User: An arginine on my target, a translational machinery protein from Devosia sp., faces several charged side chains of a 63-residue minibinder.

Target: MHTHALVWIDHQQARIFHIGLEEATEQVIHDDAPQHHLHRKSEHADRRDDAAQQTFLGEVAQTLASAKGIMIVGPGQARTEFSNFLRDKFPRLDAKVWAVEAMDHPTDAQIVAHGRRYFRTAERMHN

Starting binder: SDEEIEEMLISLEYIAIMNLTEAQQKEFLEKEREMVEAGKSKAERYETLAKLLERLMEENKQQ

Modelled complex:
């Protein structure tokens, strides 16, 4: 079974939808490290906060390992941060990212519908 | 299958992020890039990178 994935991500959580021909499934991964850890002022204060961000983003990336094509969406900078993380740390997944788009707080149904419309067209262009 | 080997390669990248120091992650990713540029098969890349990962993780356990 070949599925595509849509990741809606902000600084609190990632919602990962695996979208197949007839089915869609959702996973949710919460960021256990508070967002303010990323903005600490002391240089030696927080290698653990950087590690927590890598753990969160790495866990999100792992859910995408079986995806054929990936769309990353979200309302703010977390979508760009995740895209850059994949470029830097997961080159095999980065090659599968087909789109990065803004998307403000959608319902699950809106996300699935958007992903289905996108991947139906994009699969022909990328395959 | 080719897709299964690709998933296995992504799993090695995940393990590297979770278990290696920043310097070791760089060494792992540089080796992966080298092998891709050299045209090594996915199976060959997996075998080599899995052994590299094991070595780097063992180095972290030494005092």
């Amino acid at each position: 079974m070949h599925t595509h994935a849509l990741v809606w991500i902000d600084h609190q959580q990632a919602r990962i939808f695996h979208i197949g021909l007839e089915e869609a499934t959702e996973q949710v991964i919460h960021d256990d490290a508070p967002q303010h850890h990323l903005h600490r002022k002391s240089e030696h204060a927080d290698r653990r906060d950087d590690a927590a961000q890598q753990t969160f983003l790495g866990e999100v990336a792992q859910t995408l390992a079986s995806a054929k094509g990936i769309m990353i969406v979200g309302p703010g900078q977390a979508r760009t941060e995740f895209s850059n993380f994949l470029r830097d740390k997961f080159p095999r997944l980065d090659a599968k990212v087909w789109a990065v788009e803004a998307m403000d707080h959608p319902t699950d149904a809106q996300i699935v519908a958007h992903g289905r419309r996108y991947f139906r067209t994009a699969e022909r262009m990328h395959n | 299958s080719d897709e299964e080997i690709e998933e296995m390669l992504i799993s090695l990248e995940y393990i590297a992020i979770m278990n290696l120091t920043e310097a070791q992650q760089k060494e792992f990713l540089e080796k992966e890039r080298e092998m891709v540029e050299a045209g090594k098969s996915k199976a060959e890349r997996y075998e080599t990178l899995a052994k590299l990962l094991e070595r780097l993780m063992e180095e972290n356990k030494q005092q």

What surrounds that arginine?

Advisor: That is target R92. It follows F90 and P91, beside a helical stretch from Q54 to A65, and the binder lays its first helix across this surface. All structures and binding outcomes here are computed, not measured. Each variant is compared with the parent, the best design so far.

User: Binder Y14 rests on target G58, Q62 and F90, and I17 on target Q54, K89 and F90. Does Y14→E with I17→M gain or lose affinity?

Advisor: It loses a great deal of predicted affinity, and no reliable pose emerges. Replacing a ring with a charge beside F90 may hurt, but either mutation could be responsible.

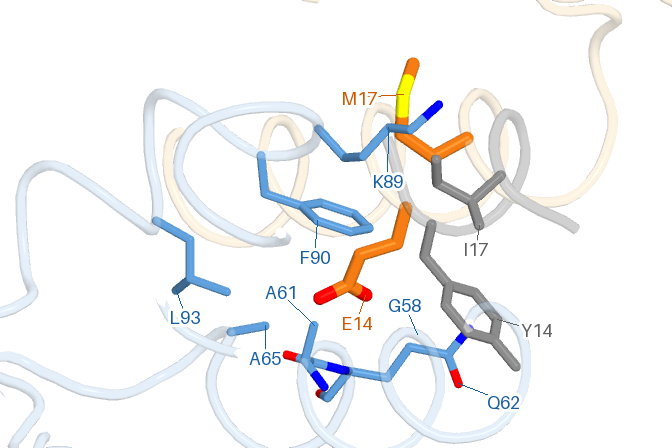
Y14→E and I17→M near target Q62 and F90, with old side chains gray, new ones orange and target residues blue. In every panel, a dashed line is a polar contact in that particular model; some don't hold up in repeat predictions, and the text doesn't count them.

User: Binder E7 touches target S66. Is binding lost with E7→R plus Y14→F, at the tyrosine over F90?

Advisor: Yes, predicted binding declines sharply. The placement is uncertain, and the charge reversal can't be separated from the missing hydroxyl.

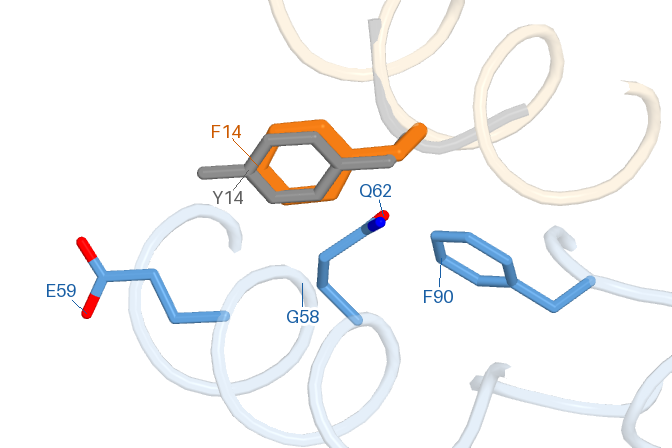
Y14→F near target G58, Q62 and F90.

User: Binder M18 contacts target T55. Does M18→V, paired with Y14→F, enhance binding?

Advisor: No, it reduces modelled binding and leaves the pose unresolved. Valine is shorter and less suited to helices, which may contribute.

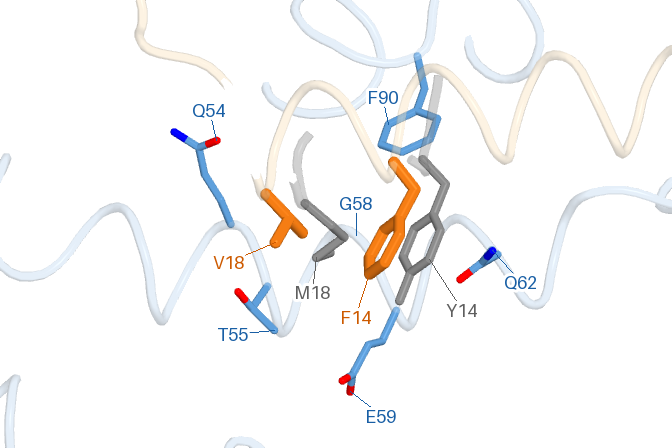
Y14→F and M18→V near target T55 and Q62.

User: Binder E13 lies against target F90, P91 and R92. Does E13→Y with Y14→F outperform the parent?

Advisor: No, it is predicted to underperform, without a dependable pose. The Y14→F variants all lose a hydroxyl, but each carries another mutation too.

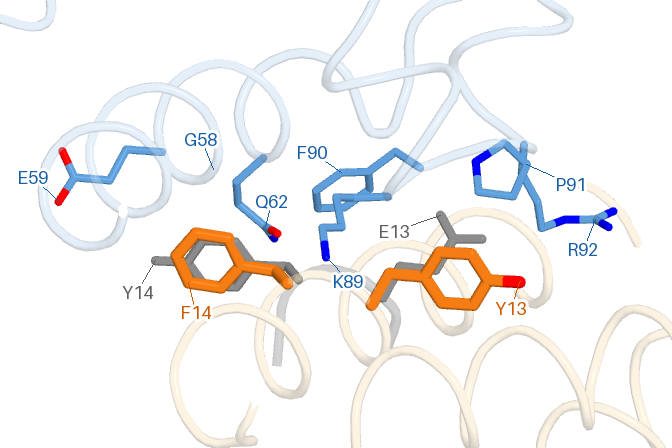
E13→Y and Y14→F near target F90, P91 and R92.

User: How do E7→I, beside target S66, and I17→H, against target Q54, K89 and F90, change affinity together?

Advisor: They probably raise it greatly, and this becomes the parent. I7 covers target A65 and S66. H17 hydrogen-bonds to the Q54 backbone and nestles against F85 and F90, while binder Q25 loses its bond to K89. A polar ring plausibly suits this mixed surface, though neither mutation can claim the gain alone.

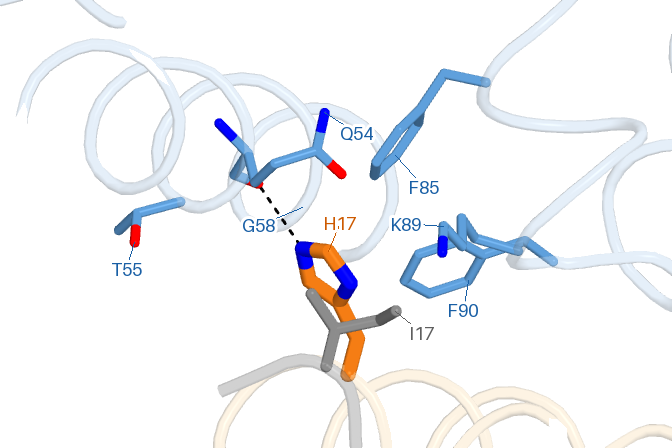
I17→H near target Q54, F85 and F90.

User: Binder S11 has no lasting target contact. Is S11→T predicted to be the better binder?

Advisor: No, it is predicted to be much worse. T11 just grazes target Q62, and binder E6 picks up K96. These contacts don't explain so large a drop.

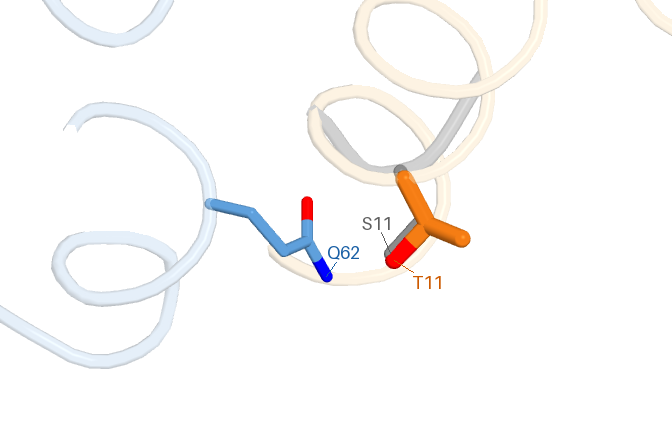
S11→T near target Q62.

User: Binder I10 sits against target A65, R92 and L93, while E22 brushes target K89. Does I10→H with E22→Q gain or lose affinity?

Advisor: Predicted affinity falls steeply, with no convincing pose. A ring may fit poorly at position 10, although E22→Q could also matter.

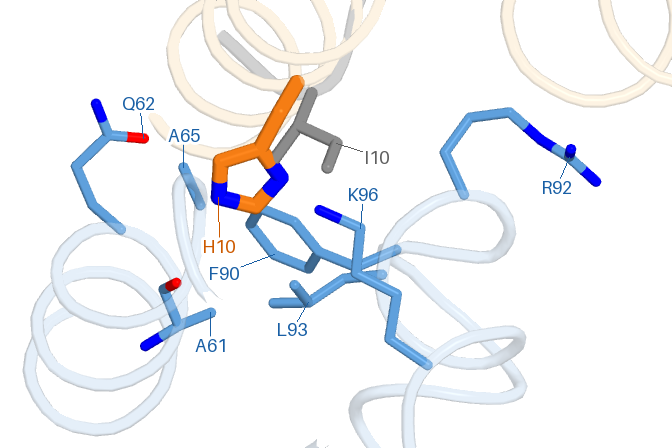
I10→H laid onto the parent's pose, near target A65, R92 and L93.

User: Binder L29, on the second helix, covers target K89 and P91. Is binding lost with L29→E?

Advisor: Yes, modelled binding drops heavily and the pose becomes unreliable. Although lysine is positive, its carbon chain and the proline ring probably favor a nonpolar partner.

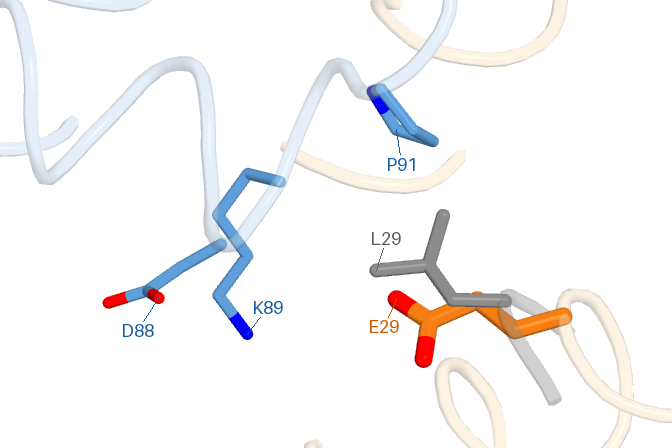
L29→E near target D88, K89 and P91.

User: Binder I7 touches target A65 and S66, and I10 touches A65, R92 and L93. Does I7→M with I10→D enhance binding?

Advisor: No, predicted binding is about the same, so the parent stays. M7 makes no lasting contact, while D10 keeps A65 and forms salt bridges with R92 and K96. Target R92 also gains binder E6's backbone and L9 as partners, but loses E32. Charge pairing may offset the lost packing.

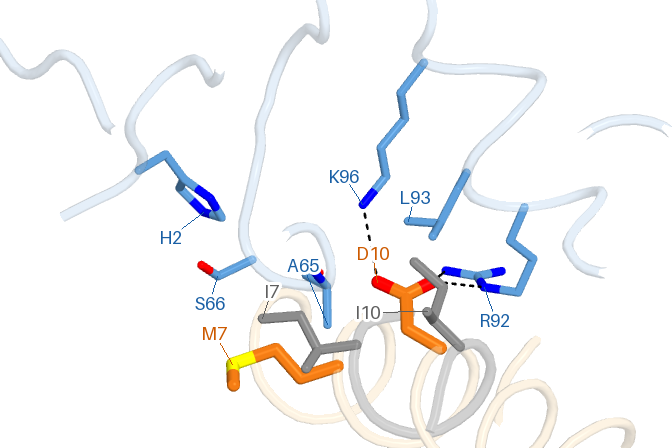
I7→M and I10→D near target A65, R92 and K96.

User: Binder E13 now hydrogen-bonds to the target R92 backbone, besides touching F90 and P91. Does E13→M outperform the parent?

Advisor: No, it underperforms badly in the prediction, with no settled pose. Methionine has similar reach but no carboxylate, suggesting that the backbone bond matters.

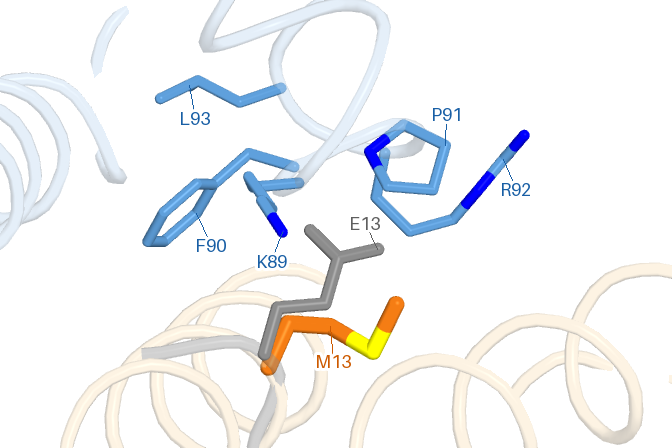
E13→M laid onto the parent's pose, near target F90, P91 and R92.

User: How does I10→Y, against target A65, R92 and L93, change affinity?

Advisor: It probably lowers it greatly, and no trustworthy pose remains. Variants with either ring here fare poorly while the aspartate one holds level, so space may matter more than polarity.

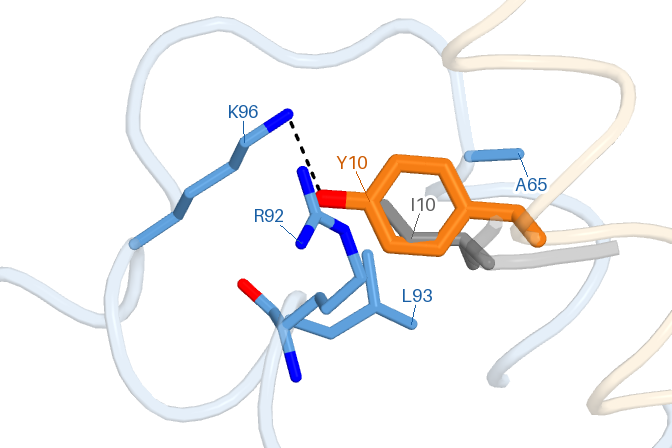
I10→Y near target A65, R92, L93 and K96.

User: Binder H17 bonds to the target Q54 backbone, and M18 skims T55. Is H17→V with M18→Q predicted to bind better?

Advisor: No, far worse. V17 touches K89 and F90 but loses Q54 and F85, and Q18 makes only glancing contacts. Binder Q25 regains K89, while E3 leaves target H2. Losing histidine's bond is a plausible cause, though it isn't isolated.

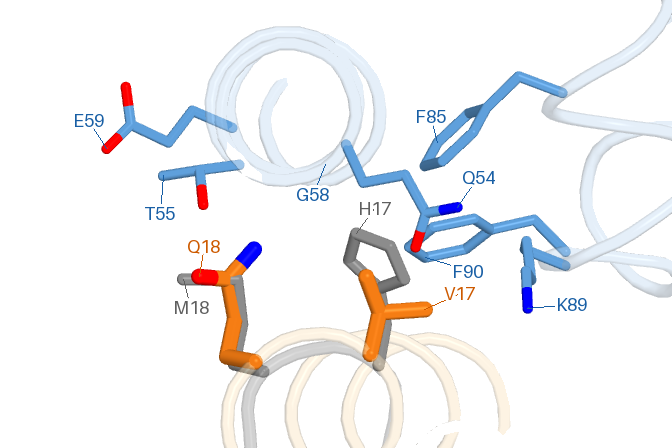
H17→V and M18→Q near target Q54, T55 and F85.

User: Binder E13 and L29 both touch target P91. Does E13→Q with L29→I gain or lose affinity?

Advisor: It loses predicted affinity. Neither new residue reaches P91, and Q13 lacks the R92 backbone bond. Again binder Q25 finds K89 and E3 leaves H2. Even conservative swaps seem to loosen this patch.

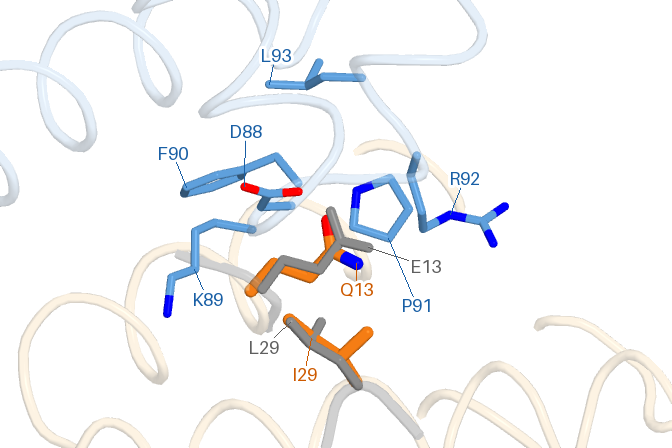
E13→Q and L29→I near target K89, P91 and R92.

User: Binder R55, on the third helix, has no persistent target contact. Is binding lost with R55→A?

Advisor: No, predicted binding improves, and this is the new parent. A55 makes no steady contact either, and binder E3 lets go of target H2, so the contacts don't explain the gain.

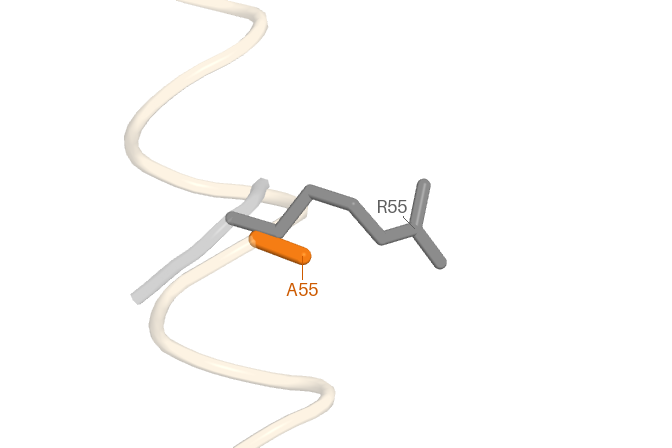
R55→A, with no target residue close enough to draw.

User: Binder I5 has no steady target partner, and R45 sits close to target R92. Does I5→T with R45→Q enhance binding?

Advisor: Yes, it enhances modelled binding, and both mutations carry forward. Q45 hydrogen-bonds to R92, which also gains packing from binder L9 and a salt bridge with E32. T5 stays off the interface. Relief of charge repulsion is the likely reason, though I5→T may contribute.

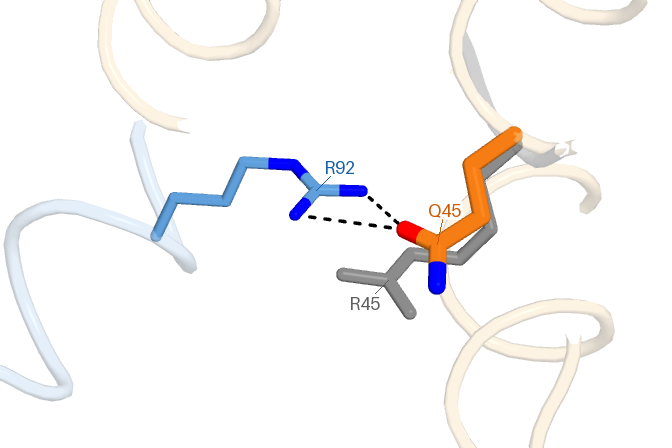
R45→Q near target R92.

User: Binder S41, in a loop, and Y46 both lack regular target contacts. Does S41→P with Y46→F outperform the parent?

Advisor: No, predicted performance is on par, so the parent is kept. Neither new residue engages the target, which probably explains the tolerance.

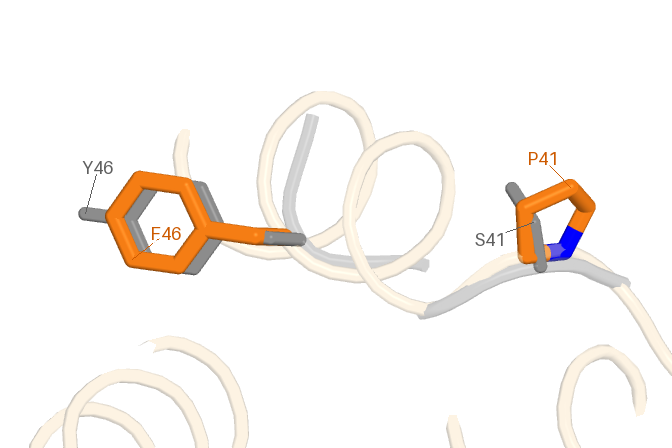
S41→P and Y46→F, with no target residue close enough to draw.

User: Binder E13 bonds to the target R92 backbone, and E32 pairs with its charge. How does E13→L with E32→A change affinity?

Advisor: It probably lowers it drastically, leaving no credible pose. Both carboxylates serving R92 are gone, and their shares of the loss can't be separated.

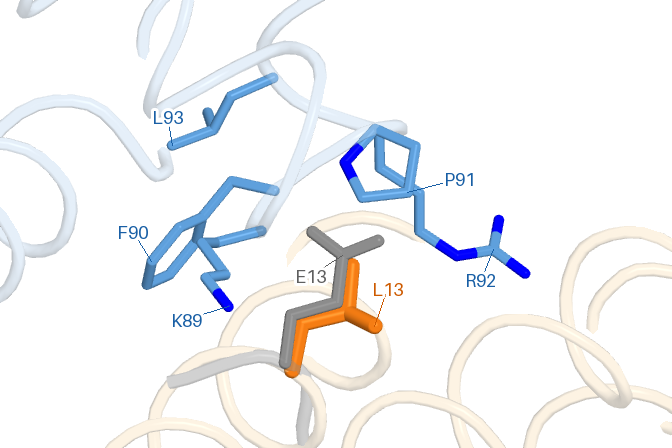
E13→L laid onto the parent's pose, near target F90, P91 and R92.

User: Binder Y14 lies on target G58 and F90 and now hydrogen-bonds to Q62. Is Y14→F alone predicted to bind better?

Advisor: No, it is predicted worse. F14 touches A61, Q62, A65 and F90, but loses G58 and the Q62 bond. Binder I7 also loses A65, and H17 its Q54 backbone bond. The hydroxyl probably helps position the helix, consistent with the earlier Y14→F variants.

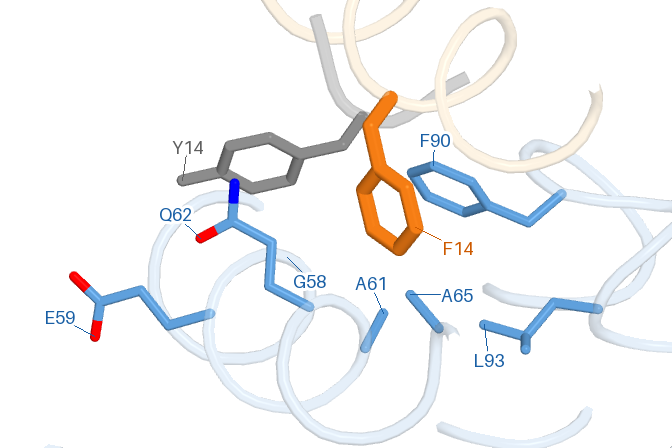
Y14→F near target A61, Q62, A65 and F90.

User: Which design is best overall?

Advisor: The one carrying I5→T, E7→I, I17→H, R45→Q and R55→A. It is predicted to bind far better than the start, with a confidently modelled interface.

Final binder: SDEETEIMLISLEYIAHMNLTEAQQKEFLEKEREMVEAGKSKAEQYETLAKLLEALMEENKQQ

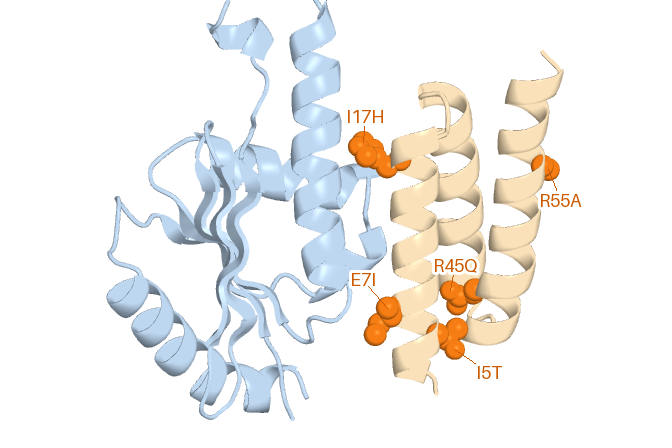
The whole final complex, with the target pale blue, the binder pale orange and side chains that differ from the start as orange spheres.

User: What does this target want from a binder?

Advisor: The predictions favor acidic and neutral polar partners around target R92: binder E13 at its backbone, and E6, E32 and Q45 at its side chain. Around target F90, they favor Y14 with its hydroxyl and H17 reaching the Q54 backbone. Nonpolar I7 and I10 cover target A65, and L29 covers K89 and P91, although aspartate at 10 is tolerated alongside M7.

They disfavor rings at binder position 10, threonine at 11, replacing E13 or Y14, and glutamate at 29. A positive charge facing target R92 is probably best avoided too. The support is firmest at 10, 11, 13, 14 and 29, where single mutations show the predicted cost.